Biochemist: The target is a lipocalin-like domain-containing protein from Emticicia.

Target sequence: MKNLLILFSFVAILTSCSSDDVTSSNNTGISGSWKIKSFIDNNNRDRTSNYAAYSFEFKSTGEIVVTNSATKYSGTYATVMDSGKQKFNIVIATSDNTLAEINEDWILSEQTDTTLKFTKSSGGNGGTKTLVFGK

Starting binder: NHHLSPRQRLQMLMQMIKEVFLEEVARIARAVRRAIQGHSQRQAREAWRLLLRMMRELERIFRNVDDPRELVREARRLMRRYEEELEELLQ

Structure prediction before any mutation:
């Protein structure tokens, strides 16, 4: 089985900083335990209750641990600038279709100590997803 | 009665296979997060889009494939393709 991750072999390639285009990641203020306080899907339907059992721990390392009862899911997040907008990318490794809806390249529209608000527009007839985490 | 039906045994095997690939996705995503910190914002955006696409395609395979051998074959092919694309992008 080719389980050898070639990606690790080149992680040490470049540590020199490019000042203009280097991805800036500041996870301060995001870390901690969060609950979904609102999820509105692409069809303008409130799906918030589907997430009531999930707790999201955002670690300062960029790791996410999602817990639902005794089940844990691993994920990662990072902020990336995209055409002048701050994107907040979330990838959770899950086969749970409800949790998989969180896997997006979100636009961060509001951040306070207790609130993270995200939107994702699909363009055309796809609508807009809205996601709010709270503490 | 503690018998698992043949259908229940198949479902357990399928879930075990999915968990192996999900663990690989988690590992790849962590490696990508570390690797992009020294790369351009364009490369970082493209890397995250590839990861999201990999997850979406893997989820589609998980929903649509009900044979264990086909599941392994399709998921391995998918993940190798995305690992190669990520390697080329970040190297």
């Amino acid at each position: 089985m080719k389980n050898l991750l070639i990606l690790f072999s080149f992680v040490a390639i470049l540590t020199s900083c490019s000042s203009d285009d280097v991805t800036s990641s500041n996870n301060t203020g995001i870390s901690g335990s969060w609950k979904i306080k609102s999820f509105i899907d692409n069809n303008n339907r409130d799906r918030t209750s589907n997430y009531a059992a999930y707790s999201f721990e955002f670690k300062s390392t960029g790791e996410i641990v999602v817990t639902n009862s005794a089940t844990k899911y691993s994920g990662t997040y990072a902020t990336v600038m995209d055409s002048g907008k701050q994107k907040f990318n979330i990838v959770i490794a899950t086969s749970d279709n409800t949790l998989a809806e969180i896997n997006e390249d979100w636009i961060l529209s509001e951040q306070t100590d207790t609130t993270l608000k995200f939107t994702k527009s699909s363009g055309g007839n796809g609508g807009t997803k809205t996601l709010v985490f709270g503490k | 009665n503690h018998h698992l039906s043949p259908r229940q045994r198949l479902q357990m095997l399928m879930q075990m296979i999915k968990e192996v690939f999900l663990e690989e996705v988690a590992r790849i995503a962590r490696a990508v997060r570390r690797a992009i910190q020294g790369h351009s914002q364009r490369q970082a955006r493209e890397a995250w889009r590839l990861l999201l696409r990999m997850m979406r395609e893997l989820e589609r395979i998980f929903r649509n494939v009900d044979d264990p051998r086909e599941l392994v074959r399709e998921a391995r092919r998918l993940m190798r393709r995305y690992e190669e694309e990520l390697e080329e992008l970040l190297q």

Nothing here is measured: all structures and binding effects are model predictions.

What happens with the binder mutations Arg27 to Gln, Leu52 to Arg and Met79 to Leu?

Structural biologist: Arg27 touches the target's Leu5, Leu52 lies against its Val91, Asn103, Glu104 and Asp105, and Met79 has no lasting contact. Predicted binding is much stronger, so all three stay. The binder shifts, and Arg52 hydrogen-bonds to target Asn89 and forms a salt bridge with Asp105. A positive charge probably suits this acidic patch, though the mutations aren't tested separately.

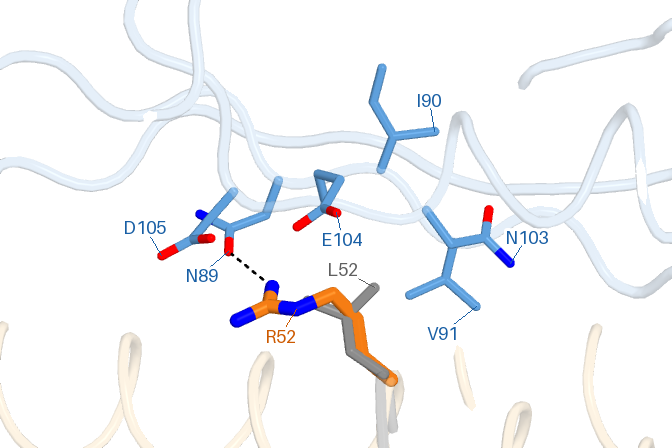
Leu52 to Arg near target Asn89 and Asp105, with the old side chain gray, the new orange and target residues blue. These views use one predicted model apiece and draw its polar contacts as dashes; the text follows the consensus of the predictions, so the two can differ.

Biochemist: And Gln41 to Val, Phe62 to Ser and Gln91 to Asn?

Structural biologist: Gln41 rests on target Met81 and Phe62 on target Ser95; Gln91 is free. This mutant is far less likely to bind, by the model. It has no reliable placement, so lost packing is only a guess.

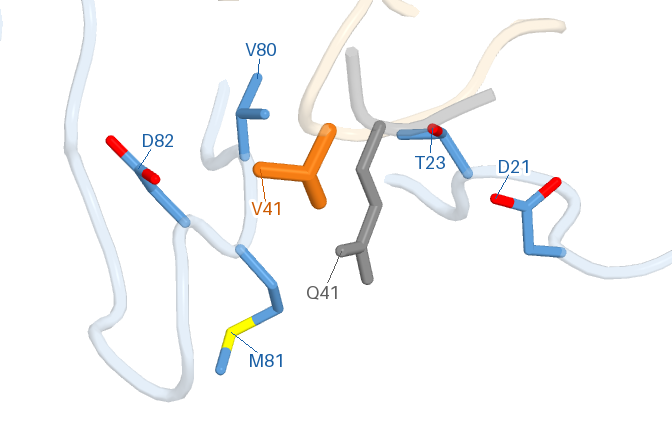
Gln41 to Val, overlaid on the earlier pose, near target Met81.

Biochemist: Leu22 to Val, Gln41 to Asp and Leu90 to Asn?

Structural biologist: Leu22 covers the target's Ala93 and Thr94, Gln41 meets its Met81, and Leu90 grazes its Phe10. The result is a much poorer predicted binder, with no trustworthy pose to explain why.

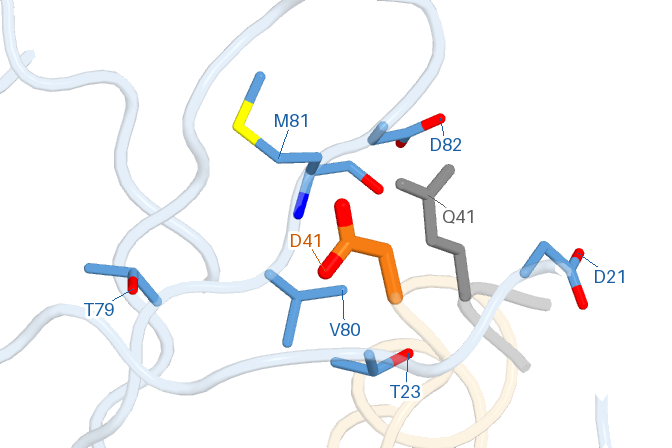
Gln41 to Asp, overlaid on the earlier pose, near target Val80 and Met81.

Biochemist: What about Arg52 to Lys, Glu59 to Gly and Glu87 to Asp?

Structural biologist: Arg52 holds the target's Asn89 and Asp105, while the glutamates brush its Asn97 and Ile6. Predicted binding is far weaker. Lys52 pairs with target Glu104 and Asp105 but misses Asn89, so charge alone may not suffice. Glycine could also destabilize the second helix.

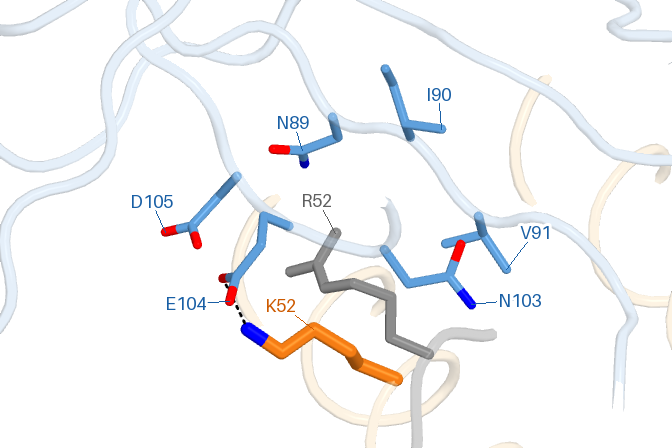
Arg52 to Lys near target Asn89, Glu104 and Asp105.

Biochemist: Arg30 to Gln, Arg45 to Tyr and Glu87 to Asp?

Structural biologist: Arg30 touches target Glu63, Arg45 lies on target Val80 and pairs with Asp82, and Glu87 skims target Ile6. Again, predicted binding is much weaker. Tyr45 trades the salt bridge for a hydrogen bond to target Asp105, and Asp87 meets the target's N-terminus. The previous mutant also carries Asp87, making it a shared suspect.

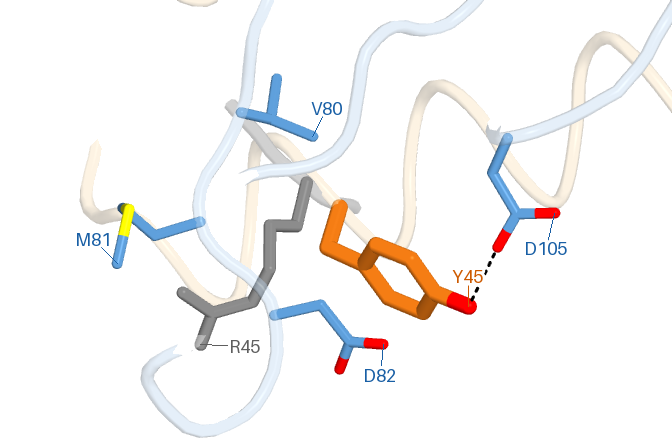
Arg45 to Tyr near target Asp82 and Asp105.

Biochemist: How about Phe21 to Leu, Ala31 to Gln and Gln41 to Arg?

Structural biologist: Phe21 has no steady partner, Ala31 touches target Phe10, and Gln41 meets target Met81. This is a poorer predicted binder. Gln31 loses contact, Arg41 only grazes Met81, and the shifted pose breaks Arg52's salt bridge, which may all contribute.

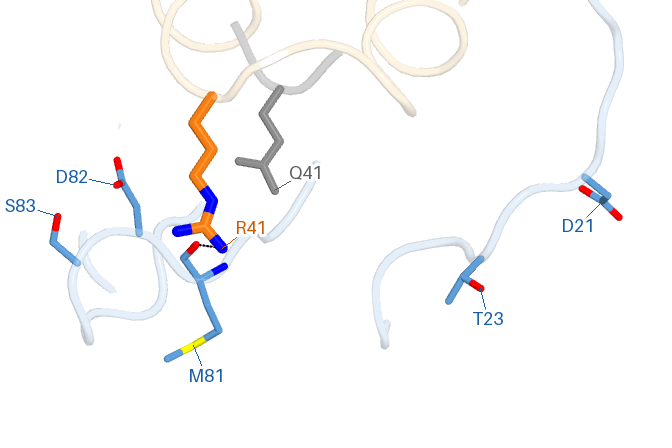
Gln41 to Arg near target Met81.

Biochemist: Gln37 to Tyr, His39 to Asp, Ser40 to Leu and Arg76 to Tyr?

Structural biologist: The binder's loop residues Gln37 and His39 lightly touch target Thr23, and His39 also Asp21; the others make no stable contact. By the model, the mutant is much less likely to bind. No dependable pose emerges, and such faint contacts don't explain the loss.

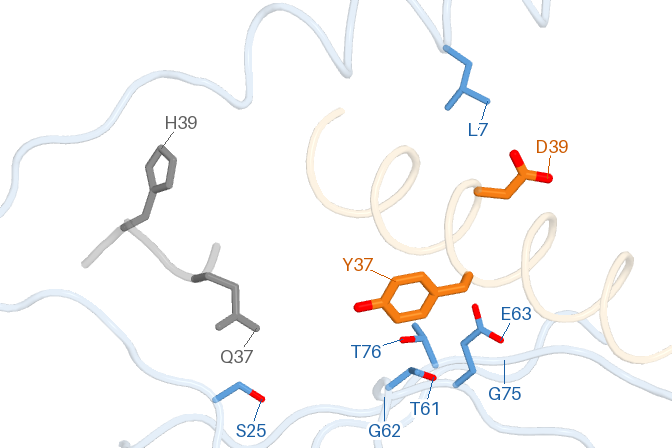
Gln37 to Tyr and His39 to Asp, overlaid on the earlier pose, with target Ser25, Thr61 and Glu63.

Biochemist: Val20 to Glu, Arg30 to Phe, Arg34 to Gln and Arg80 to Glu?

Structural biologist: Only Arg30 has a steady partner, target Glu63. Predicted binding is stronger, making this the best design so far. Phe30 stays against Glu63 and Gln34 brushes target Thr61. The binder's Ala26 gains target Ser74, and its Arg33 bonds to the backbone of target Tyr77. The first helix may simply sit better on these strands.

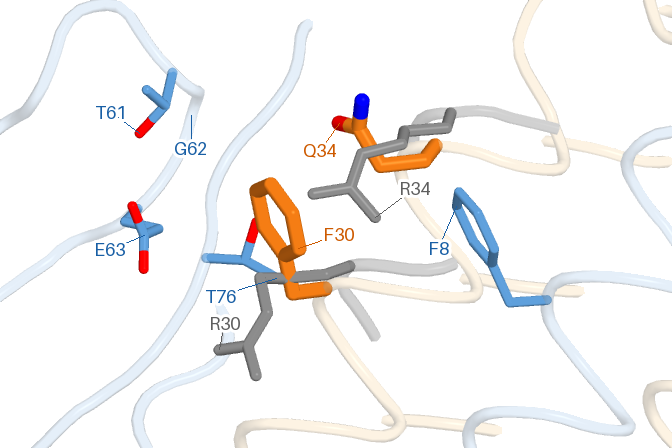
Arg30 to Phe and Arg34 to Gln near target Thr61 and Glu63.

Biochemist: Glu23 to Ser, Ala26 to Leu, Ala35 to Pro and Gln37 to Phe?

Structural biologist: Glu23 is free, Ala26 sits on target Ser74, and Ala35 and Gln37 touch the target only faintly. That gives a far poorer predicted binder. Leu26 reaches target Gly75 and Phe37 finds target Phe10, but the binder's Arg33 and Trp48 lose target Thr76. Leucine's bulk or proline's distortion of the helix may be displacing them.

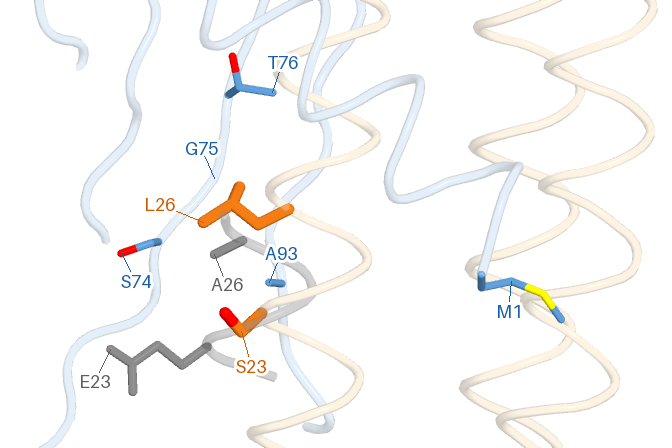
Ala26 to Leu and Glu23 to Ser near target Ser74, Gly75 and Thr76.

Biochemist: Arg33 to Tyr, Gly38 to Asn and Glu59 to Gln?

Structural biologist: Arg33 hydrogen-bonds to the target backbone at Thr61 and Tyr77, Gly38's backbone bonds to target Thr23, and Glu59 grazes target Ser95 and Asn97. Predicted binding weakens. Gln59 gains a bond to target Thr94, but the Tyr77 and Thr23 bonds disappear. Tyrosine probably cannot span two backbone sites as arginine does.

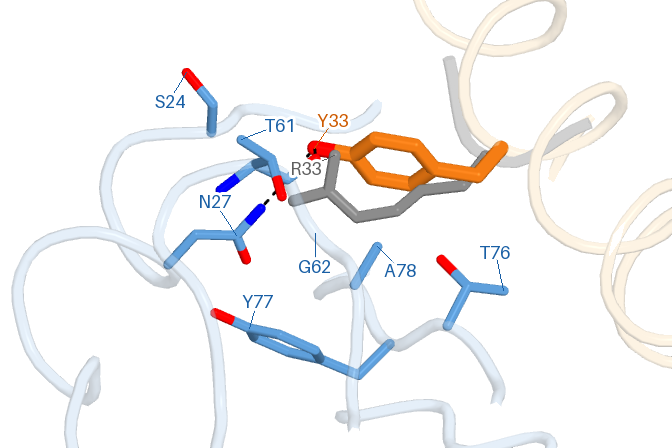
Arg33 to Tyr near target Thr61 and Tyr77.

Biochemist: Gln37 to Pro, Arg45 to Asn and Glu59 to Leu?

Structural biologist: Gln37 skims the target's Thr23 and Ser25, Arg45 pairs with its Asp82, and Glu59 brushes its Ser95 and Asn97. The model finds this mutant more likely to bind, so it becomes the best design so far. Asn45 hydrogen-bonds to the backbone of target Met81, Leu59 settles on Ser95, and Pro37 has no steady contact. Better packing or a stiffer loop could be helping.

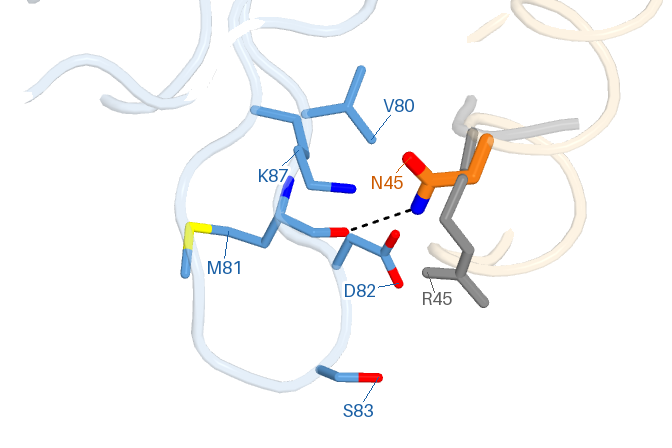
Arg45 to Asn near target Met81 and Asp82.

Biochemist: Leu22 to Gln, Gln27 to Glu, Arg52 to Leu and Leu90 to Phe?

Structural biologist: Leu22 covers the target's Ala93 and Thr94, Arg52 grips its Asn89 and Asp105, and the others are free. Predicted binding is much weaker. Gln22 adds a bond to target Ser95, while Leu52 touches target Val91 and the acidic patch without a hydrogen bond or salt bridge. That fits a preference for arginine here, without isolating it.

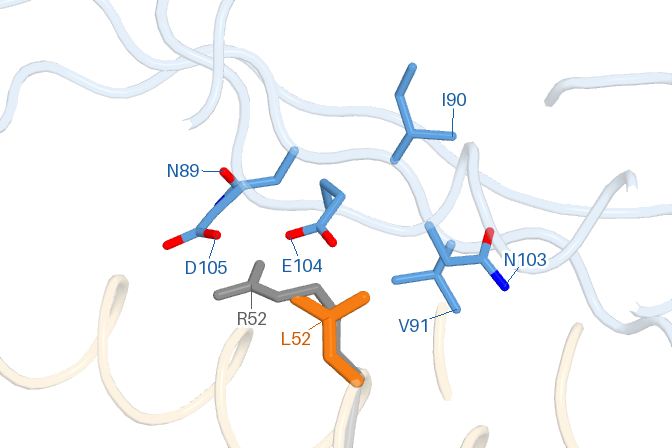
Arg52 to Leu near target Asn89, Val91 and Asp105.

Biochemist: Gln34 to Arg, Asn45 to Arg and Trp48 to Phe?

Structural biologist: Gln34 grazes the target's Thr61, Asn45 bonds to its Met81, and Trp48 lies across its Thr76, Tyr77, Ala78, Asn89 and Val91. Predicted binding is about the same, and the mutations aren't kept. Arg34 touches target Phe8, Arg45 regains Asp82 as a salt-bridge partner, and Phe48 covers the same patch, so a smaller ring seems adequate.

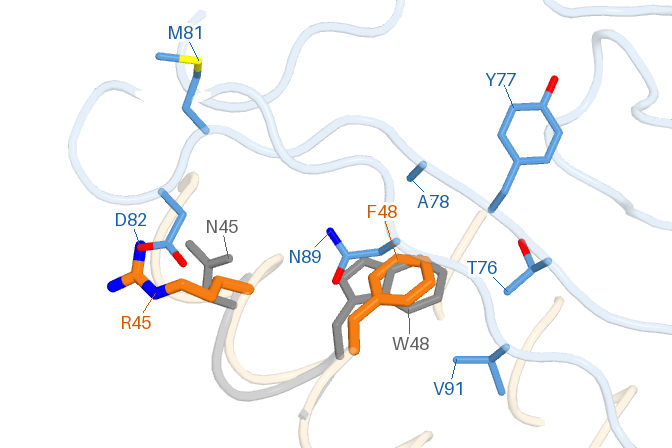
Trp48 to Phe and Asn45 to Arg near target Thr76, Val91 and Asp82.

Biochemist: Val32 to Tyr, Trp48 to Gln and Glu80 to Ile?

Structural biologist: Val32 has no lasting target contact, Trp48 covers those strands, and Glu80 skims target Met1. This one is far less likely to bind, by the model, and finds no reliable pose. Losing the aromatic ring is a plausible cause, though Tyr32 might crowd the binder's own fold.

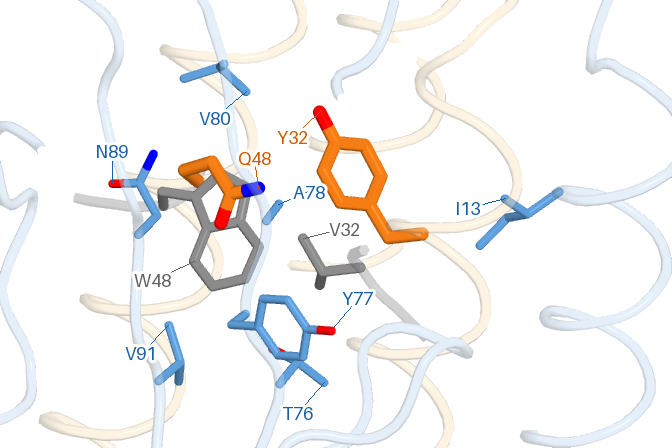
Trp48 to Gln and Val32 to Tyr, overlaid on the earlier pose, with target Ala78 and Val91.

Biochemist: Leu22 to Phe, Arg33 to Asn, Asn45 to Lys and Glu83 to Arg?

Structural biologist: Leu22 rests on the target's Ala93 and Thr94, Arg33 bonds to its Thr61 and Tyr77, Asn45 to its Met81, and Glu83 grazes its Asn3. The mutant is a poorer predicted binder. Phe22 extends to target Ser95, but Lys45 loses the Met81 bond. Asn33 bonds to target Thr76 and Tyr77 while dropping Thr61, perhaps being too short to span the gap.

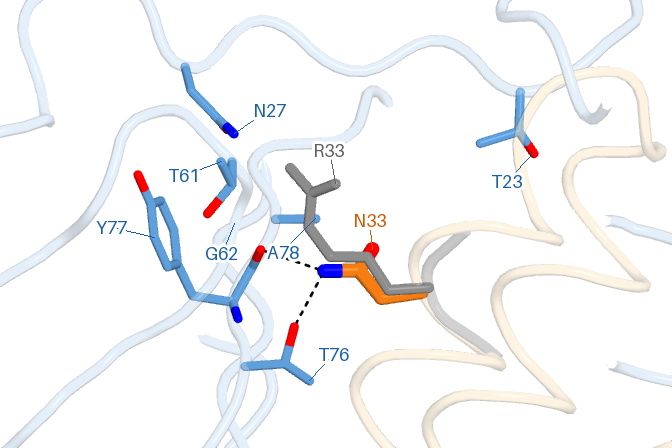
Arg33 to Asn near target Thr61, Thr76 and Tyr77.

Biochemist: Ile28 to Met, Gln34 to Arg, Gln41 to Asp and Trp48 to Phe?

Structural biologist: Ile28 is free, Gln34 brushes target Thr61, Gln41 meets target Met81, and Trp48 spans the strands. Predicted binding is essentially unchanged, so the best design so far stands. Phe48 keeps most of the patch, and Asp41 touches target Val80 and Met81. Asp41 therefore seems tolerable here, suggesting the earlier mutant carrying it suffered from Val22 or Asn90, although the backgrounds differ.

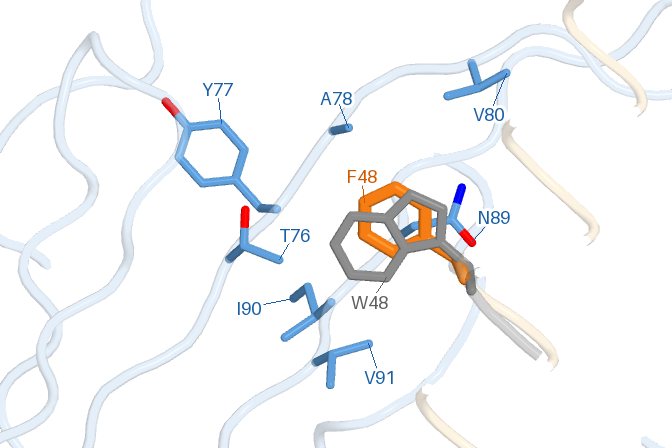
Trp48 to Phe near target Thr76, Ala78 and Val91.

Biochemist: Which design is best overall, and what does this target want?

Structural biologist: The mutant that introduced Pro37, Asn45 and Leu59 is best, a far better predicted binder than the start.

Its sequence: NHHLSPRQRLQMLMQMIKEEFLEEVAQIAFAVRQAIPGHSQRQANEAWRLLRRMMRELLRIFRNVDDPRELVREARRLLERYEEELEELLQ

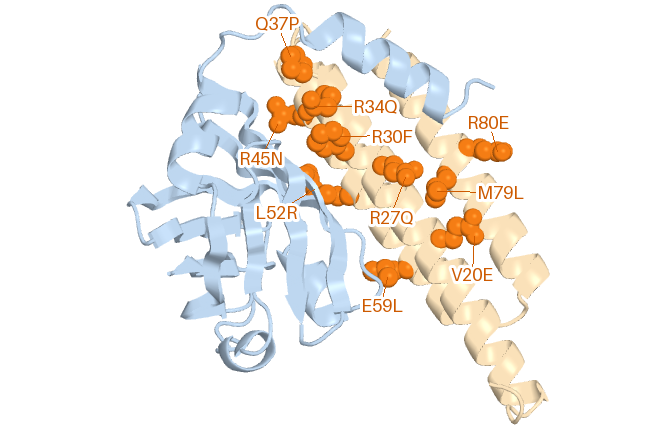
The final complex, target pale blue and binder pale orange, with side chains that differ from the start as orange spheres.

Structural biologist: The mutations come in groups, so these preferences are inferences. The predictions favor an aromatic residue at binder position 48, over the target's Thr76, Ala78 and Val91. They favor arginine at 52, engaging target Asn89 and Asp105, and at 33, linking the target backbone at Thr61 and Tyr77. Asparagine or arginine suits position 45, beside target Met81 and Asp82. The binder's hydrophobic Leu22, Val25, Met55, Leu59 and Phe62 cover the target's loop from Ala93 to Ser95, while its small Ala26 fits against target Ser74 and its Phe30 against target Glu63.

On the binder, the predictions argue against replacing Arg33 or Arg52, losing the ring at 48, adding bulk at 26, or placing glycine at 59 or proline at 35 within the helices.